The target is the phosphonate C-P lyase system protein PhnG from Pseudomonadota.

Target sequence: MDLSQNEAARKHWISMLSQALPEELETAFEALAESPDYRWLRPAESGLAMVRARAGGTGQRFNLGETTMTRASILLGDTAGHGYLIGRNKRHAELAAVFDALLQQPSLQSKLLESVIQPIAERLHSNKKQQSQETDKTRVEFFTMVRGESD

Starting minibinder sequence: SIEFELYEAKQNVKDAANDGDEDALREALEEAIEVLEEMIEDPEYADNVPYLAYAVDELELAVEKLAAEDGELSPEEYEALIALLDILESIFQ

Computed backbone of the complex, before any changes:
């Protein structure tokens, strides 16, 4: 397998895992033939991230708000897995990290791509299509308000 | 494109880390932060602001750690930062 193909595939599944529903990952974990034997590299931890931006291109940054992210890292054998997600769900971050490591196993990769990753991708694609239609209307109205006084 | 700039910044981080050049690594991380901050301010990326903001915070912590006396990133810390940037690149595709 070409290393660049592996990198592209991993980018895809890491993104899908971070956007999965927690129950999608829990169900997939319970469906595993054997419980994976993993240990923590970085225990799951939630933290705040500051959203900063430059007002009007002046060069000075202002805090626009905060967001909560959760991250986890595990080791499965010699393979590290990493999970990142919006919110505070530590179990979700843990499972995302576990599946990232499992998907790096050549013997499991095709099966898990089909049984775990593809259903998540299909749901997100369907949700983004519907959400984009609604968000496009809201985004246009918001964008007009933000860009100018009379937009 | 700014997405290509993010890709280049990630590659520069990887190159600096592979070279073991901590000053270059710090500079590459700072460049990546600048690209991410530009993306945060661009309405096209509004749906991804939580990931972008978190990435900025994580990279800033790494920069601060590298600036400390005897500062360095563990292999686990470095790998986690790359995974975070990979997630961002994948979301934009």
């Amino acid at each position: 397998m070409d290393l660049s193909q592996n990198e592209a595939a991993r980018k895809h599944w890491i993104s899908m895992l971070s956007q999965a529903l927690p129950e999608e990952l829990e169900t997939a974990f319970e469906a595993l033939a054997e419980s994976p034997d993993y240990r923590w590299l970085r225990p799951a931890e939630s933290g705040l991230a500051m959203v900063r931006a430059r007002a009007g291109g002046t060069g000075q940054r202002f805090n626009l708000g905060e967001t909560t992210m959760t991250r986890a890292s595990i080791l499965l054998g010699d393979t590290a897995g990493h999970g990142y997600l919006i919110g505070r769900n530590k179990r979700h971050a843990e499972l995302a990290a576990v599946f990232d490591a499992l998907l790096q196993q050549p013997s499991l990769q095709s099966k898990l791509l089909e049984s775990v990753i593809q259903p998540i991708a299909e749901r997100l694609h369907s949700n983004k299509k519907q959400q984009s239609q609604e968000t496009d209307k809201t985004r246009v109205e918001f964008f007009t308000m933000v860009r100018g006084e009379s937009d | 494109s700014i997405e290509f700039e993010l890709y280049e910044a990630k590659q520069n981080v990887k190159d600096a880390a592979n070279d073991g050049d901590e000053d270059a690594l710090r500079e590459a991380l700072e460049e990546a932060i600048e690209v991410l901050e530009e993306m945060i301010e661009d309405p096209e990326y509004a749906d991804n602001v939580p990931y972008l903001a978190y990435a900025v915070d994580e990279l800033e912590l790494a920069v601060e750690k590298l600036a400390a006396e005897d500062g360095e990133l563990s292999p686990e810390e470095y790998e986690a930062l790359i995974a975070l940037l990979d997630i961002l690149e994948s979301i934009f595709q």

The structures and binding effects described here, however plausible, are computed predictions and not measurements.

In the first round, p.Glu37Lys and p.Pro50Arg together are predicted to make the binder bind worse. In the starting design, Glu37 forms a salt bridge with target Arg61, and Pro50 rests against target Thr67 and Ile86. The variant cannot be placed with confidence. Charge repulsion at the first site or a bulky, charged side chain at the second could be responsible, and the starting design remains the incumbent.

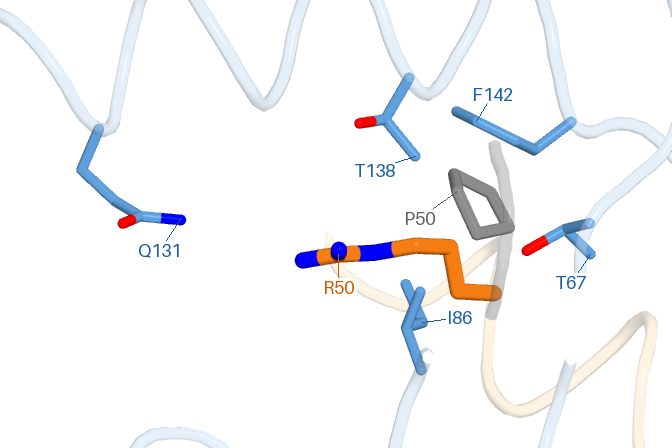
The p.Pro50Arg site, with the old side chain in gray, the new one in orange, and target residues, including Thr67 and Ile86, in blue. In every panel, a dashed line is a polar contact in that particular model; some don't hold up in repeat predictions, and the text doesn't count them.

Swapped into the incumbent, p.Ala53Ile and p.Asp57Leu impair predicted binding. Both lie in the binder's third helix, where Ala53 sits against target Val51, while Asp57 pairs with target Arg52 and hydrogen-bonds to the backbone of target Met50. No reliable pose emerges, so crowding by isoleucine and the loss of polar bonds are only possible explanations.

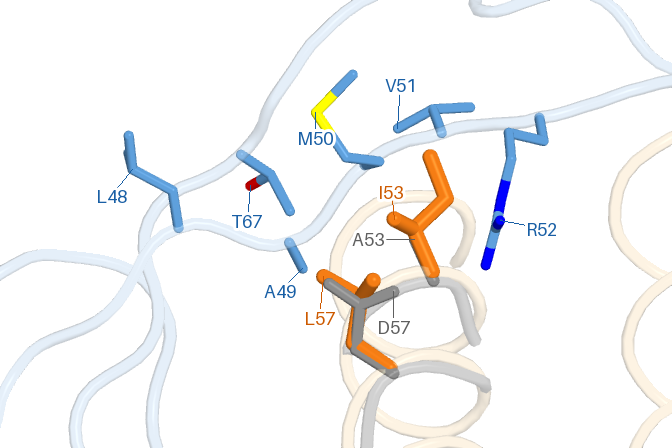
The p.Ala53Ile and p.Asp57Leu variant laid onto the earlier pose, near target Met50, Val51 and Arg52.

With p.Lys14Arg and p.Glu79Val, affinity is expected to decrease. Binder Lys14, in the first helix, only grazes target Glu7, whereas Glu79, in the fourth, lies against target His82. A short, branched valine may suit that polar neighbor poorly, but the new arrangement is uncertain and neither mutation is tested alone.

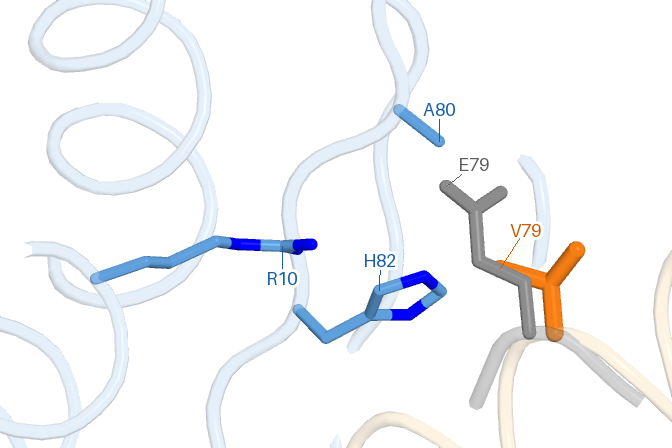
The p.Glu79Val site with target Arg10, Ala80 and His82.

The next round evaluates p.Asp47Pro, and the predicted effect on binding is neutral. This binder loop residue has no stable contact with the target as aspartate, and the proline variant has no dependable pose. Any stiffening of the loop brings no evident benefit, and the mutation is not kept.

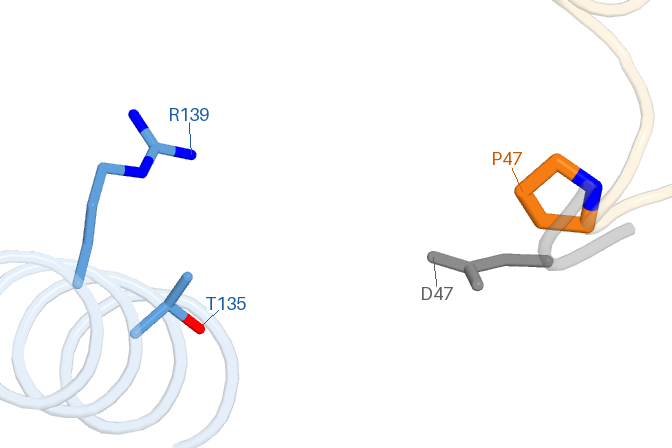
The p.Asp47Pro site with target Thr135 and Arg139.

Following p.Pro43Ile and p.Ile87Ser, the binder is predicted to bind less tightly. Its loop residue Pro43 makes no lasting contact, but Ile87, in the fourth helix, packs against target Ile14 and Tyr84. Although the variant's pose is unresolved, a small, polar serine would plausibly leave this hydrophobic patch poorly covered.

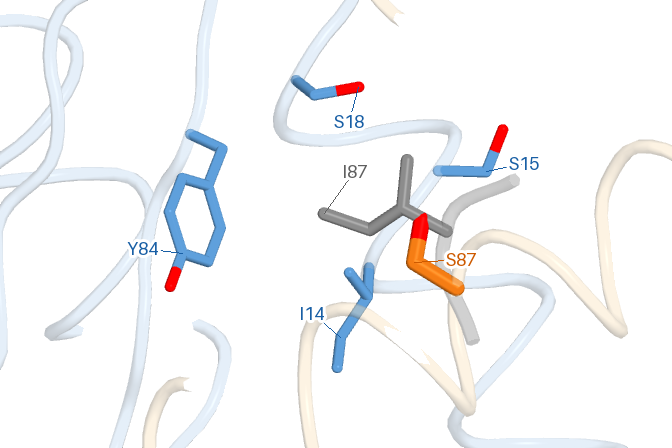
The p.Ile87Ser mutation laid onto the earlier pose, with target Ile14, Ser15, Ser18 and Tyr84.

The pair p.Pro50Met and p.Glu89Arg makes the modelled binding worse. Methionine replaces the compact proline beside target Thr67 and Ile86, and arginine reverses the charge of a fourth-helix glutamate that pairs with target Lys11. Either could disturb the interface, and without a trustworthy pose the new contacts are unknown.

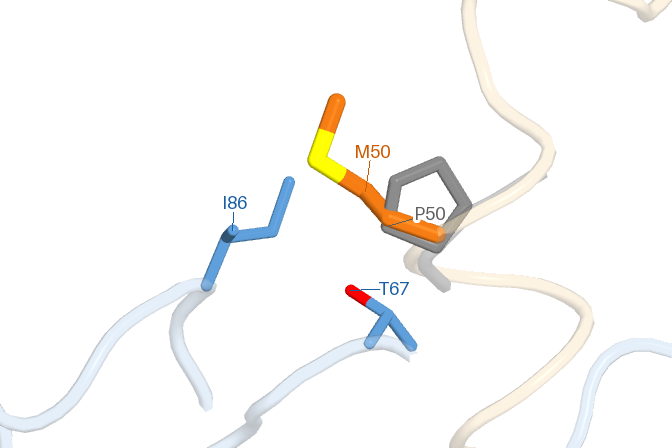
The p.Pro50Met mutation superimposed on the earlier pose, beside target Thr67 and Ile86.

Introduced into the incumbent, still the starting design, p.Pro43Met and p.Ile87His weaken predicted binding. Again the variant cannot be positioned reliably. A polar imidazole may be a poor substitute for isoleucine against target Ile14 and Tyr84, although this round, like the serine round, also removes the binder's loop proline.

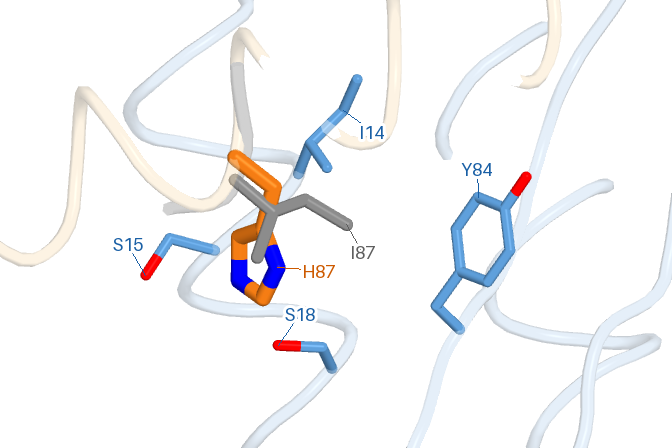
The p.Ile87His mutation laid onto the earlier pose, among target Ile14, Ser15, Ser18 and Tyr84.

When p.Asp15Gln and p.Ile87Leu are evaluated together, the prediction is favorable. Binder position 15, in the first helix, has no steady partner before or after. Leu87 keeps the contact with target Ile14 and lies against target Ser15 in place of Tyr84. Taken with serine and histidine, this suggests a preference for an aliphatic side chain, though leucine's contribution is not isolated. Both mutations enter the new incumbent.

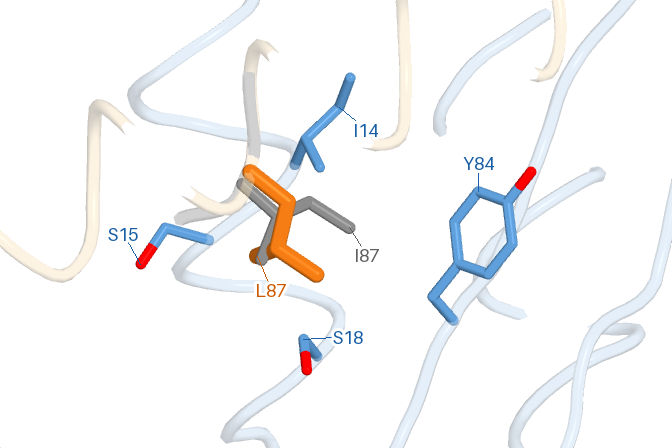
The p.Ile87Leu site with target Ile14, Ser15, Ser18 and Tyr84.

Following p.Glu89Gln, the binder is expected to bind about as tightly as the incumbent. Its salt bridge and packing with target Lys11 dwindle to a glancing contact, while binder Glu37 gains a salt bridge with target Arg54. The charge at position 89 thus appears dispensable, or its loss is offset elsewhere. Glutamate is retained.

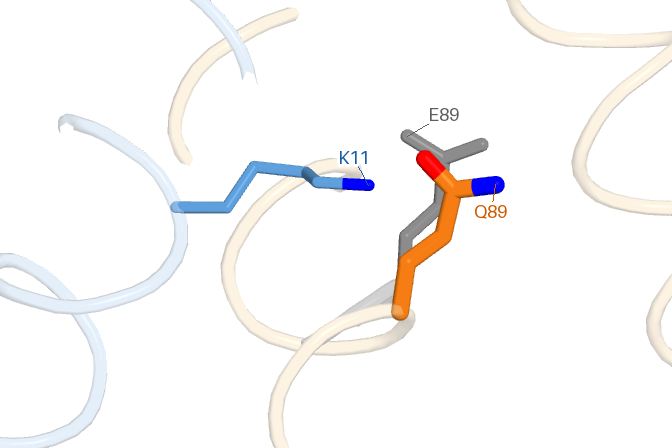
The p.Glu89Gln site beside target Lys11.

By prediction, p.Tyr54Arg makes the binder bind far worse. From the third helix, Tyr54 covers Ala49, Met69, Arg71 and Tyr84 on the target's strands. The variant yields no credible pose, but a likely difficulty is that arginine brings a positive charge onto a largely hydrophobic surface that already has an arginine beside it.

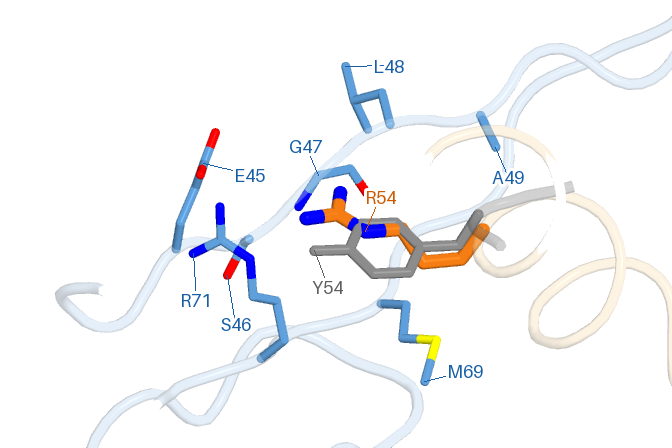
The p.Tyr54Arg site with target residues including Ala49, Met69 and Arg71.

Swapped into the incumbent, p.Ser90Gly greatly boosts predicted binding and is carried forward. Near the end of the fourth helix, Ser90 packs against target Lys11 and hydrogen-bonds to its backbone. Glycine gives up that bond and only brushes target Lys11 and Ser15, while binder Asp86 gains a salt bridge with target Arg10. Removing the side chain may let the binder and target helices settle together more favorably, outweighing both the lost bond and glycine's usual cost to helix stability.

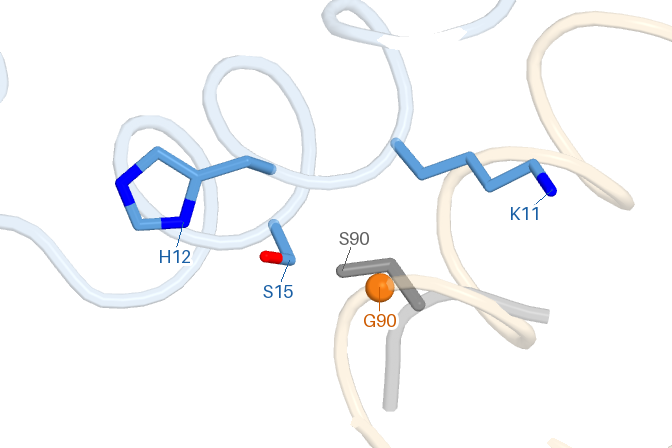
The p.Ser90Gly site with target Lys11, His12 and Ser15.

With p.Tyr54Val and p.Val56Gln, affinity is expected to stay about level. Val54 still contacts target Ala49 and Met69 but no longer reaches Tyr84. Binder position 56, which previously skims target Arg61, now skims Met50 and Arg52 as well. Elsewhere the binder gains packing against target Arg54 and His82, while its Tyr51 loses target Met69 and its Leu87 loses target Ile14 and Ser15. These shifts may cancel, and position 54 seems to tolerate a smaller hydrophobic residue. Neither mutation is adopted.

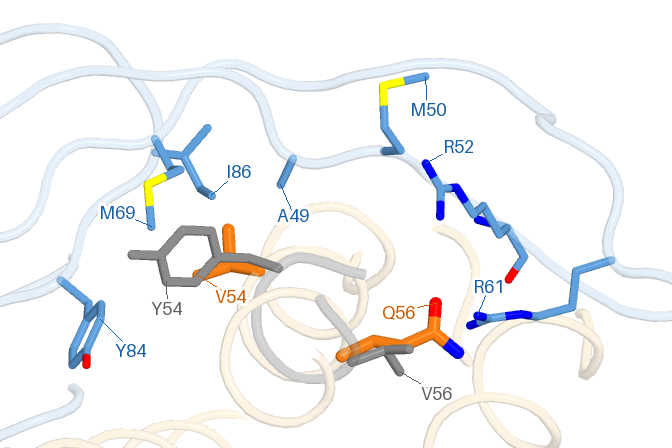
The p.Tyr54Val and p.Val56Gln sites with target residues including Ala49, Arg52, Arg61, Met69 and Tyr84.

Evaluation of p.Asn18Ala returns a neutral prediction. Neither asparagine nor alanine at this position in the binder's first helix engages the target consistently, which fits the lack of effect. The incumbent stands.

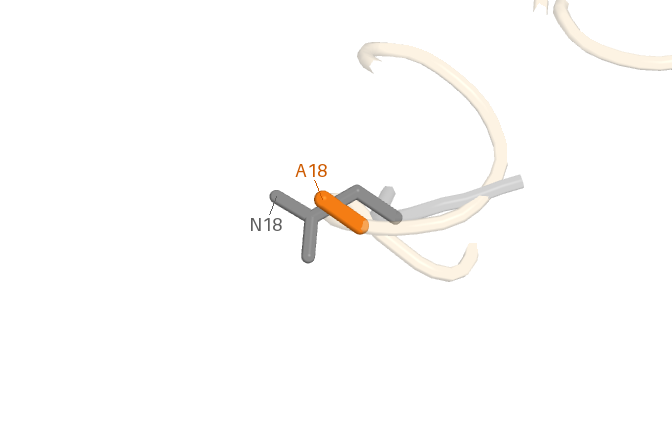
The p.Asn18Ala site, with no target residue close enough to be drawn.

Following p.Gly90Glu, the binder is predicted to bind far less tightly. Glycine's faint contacts with target Lys11 and Ser15 give way to a complex that cannot be modelled confidently. Glutamate might seem a natural partner for that lysine, but the order of glycine over serine, and of glycine over glutamate, suggests that space matters more here than complementary charge.

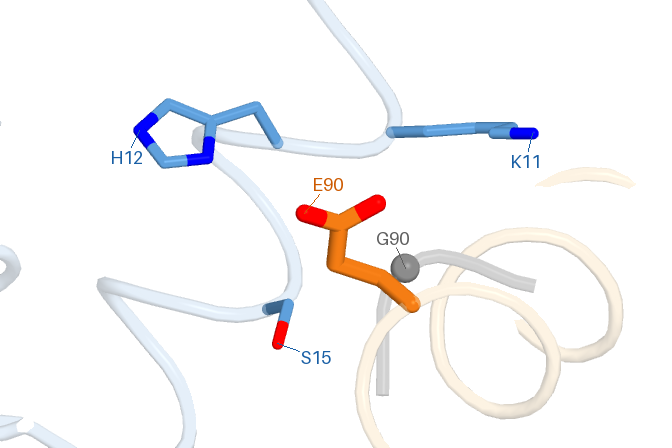
The p.Gly90Glu site with target Lys11, His12 and Ser15.

The mutation p.Glu89Asp makes the computed binding worse. Aspartate still packs against target Lys11 but loses the salt bridge, presumably because it is one methylene shorter. Since glutamine also loses that bridge without a clear penalty, the missing ion pair is not a sufficient explanation. Side-chain length, or aspartate's lower helix propensity, may matter more.

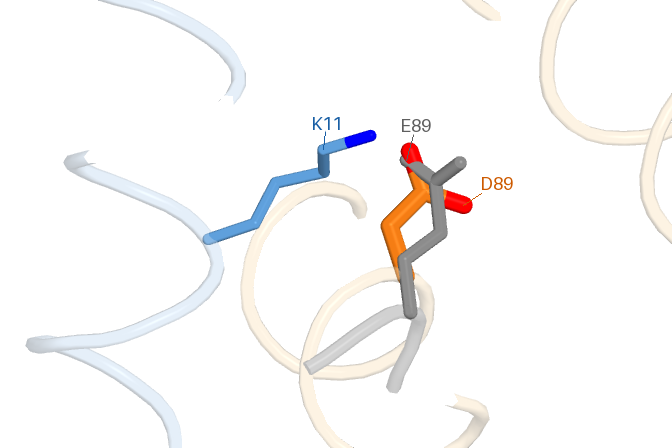
The p.Glu89Asp site beside target Lys11.

Introduced into the incumbent, p.Tyr51Met and p.Asp57Gln improve predicted binding, and both are kept. In the third helix, Tyr51 hydrogen-bonds to target Ser18 and contacts target Met69 and Ile86. Methionine forfeits the bond but extends the packing to target Tyr84 and Leu85. Gln57 exchanges the salt bridge with target Arg52 for packing against target Ala49, and binder Leu87 shifts from target Ser15 to Ser18. A flexible, nonpolar methionine may fit the strand surface better, but the gain belongs to the pair.

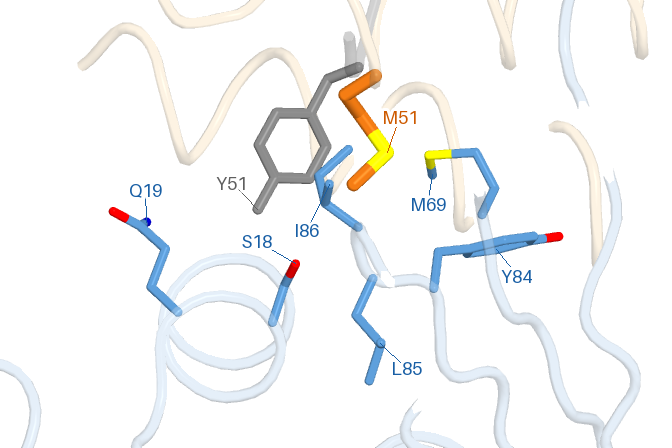
The p.Tyr51Met site with target residues including Ser18, Met69, Tyr84, Leu85 and Ile86.

With p.Lys10Arg and p.Glu41Ala, predicted affinity stays about the same. In the binder's first helix, Arg10 remains near the like charge of target Lys11, but now packs against it and forms a salt bridge with target Glu7. In the second helix, Ala41 loses glutamate's packing against target Ala53 and Arg54, its hydrogen bond to the Arg54 backbone and its salt bridge with target Arg61. Binder Glu37 meanwhile gains a bridge to target Arg54. Gains and losses may balance, and the incumbent is unchanged.

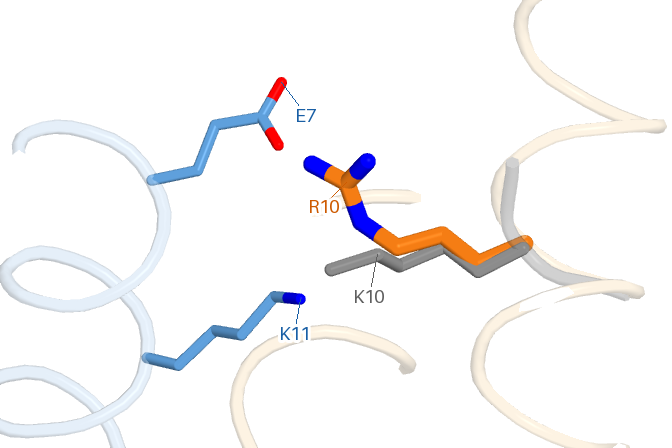
The p.Lys10Arg site with target Glu7 and Lys11.

The best design overall carries p.Asp15Gln, p.Tyr51Met, p.Asp57Gln, p.Ile87Leu and p.Ser90Gly. It is predicted to bind far better than the starting design, and its interface is modelled with confidence.

Final sequence: SIEFELYEAKQNVKQAANDGDEDALREALEEAIEVLEEMIEDPEYADNVPMLAYAVQELELAVEKLAAEDGELSPEEYEALIALLDLLEGIFQ

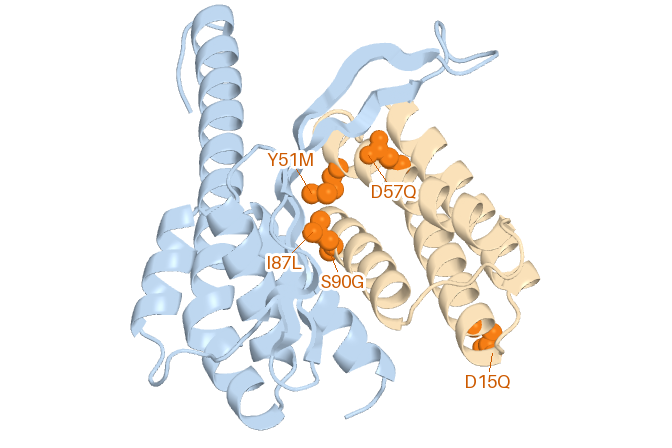
The whole final complex, with the target in pale blue, the binder in pale orange and the side chains that differ from the start as orange spheres.

The predictions favor a binder whose third and fourth helices lay mostly nonpolar side chains across the target's strands and adjoining helix. Binder Pro50, Met51 and Tyr54 cover the surface formed by target Ala49, Thr67, Met69, Tyr84, Leu85 and Ile86, while binder Val49 and Ala53 meet target Val51. Position 54 appears to need hydrophobic character more than an aromatic ring, and Met51 is favored in combination with the neutral, polar Gln57. On the fourth helix, binder Ala80 and Leu84 engage target Tyr84, and an aliphatic residue at 87 spans target Ile14, Ser18 and Tyr84. The clearest single gain comes from glycine at binder position 90.

Around this core, the models place binder Glu37 and Glu41 against target Arg61, binder Asp86 against target Arg10, and binder Glu89 against target Lys11, although glutamine serves about as well at 89. The predictions argue most strongly against arginine at binder position 54 and glutamate at 90, and also against aspartate at 89. With less certainty, because the mutations come in pairs, they disfavor polar residues at 87, larger residues at 50 and 53, leucine at 57, and positive charge at 37 or 89.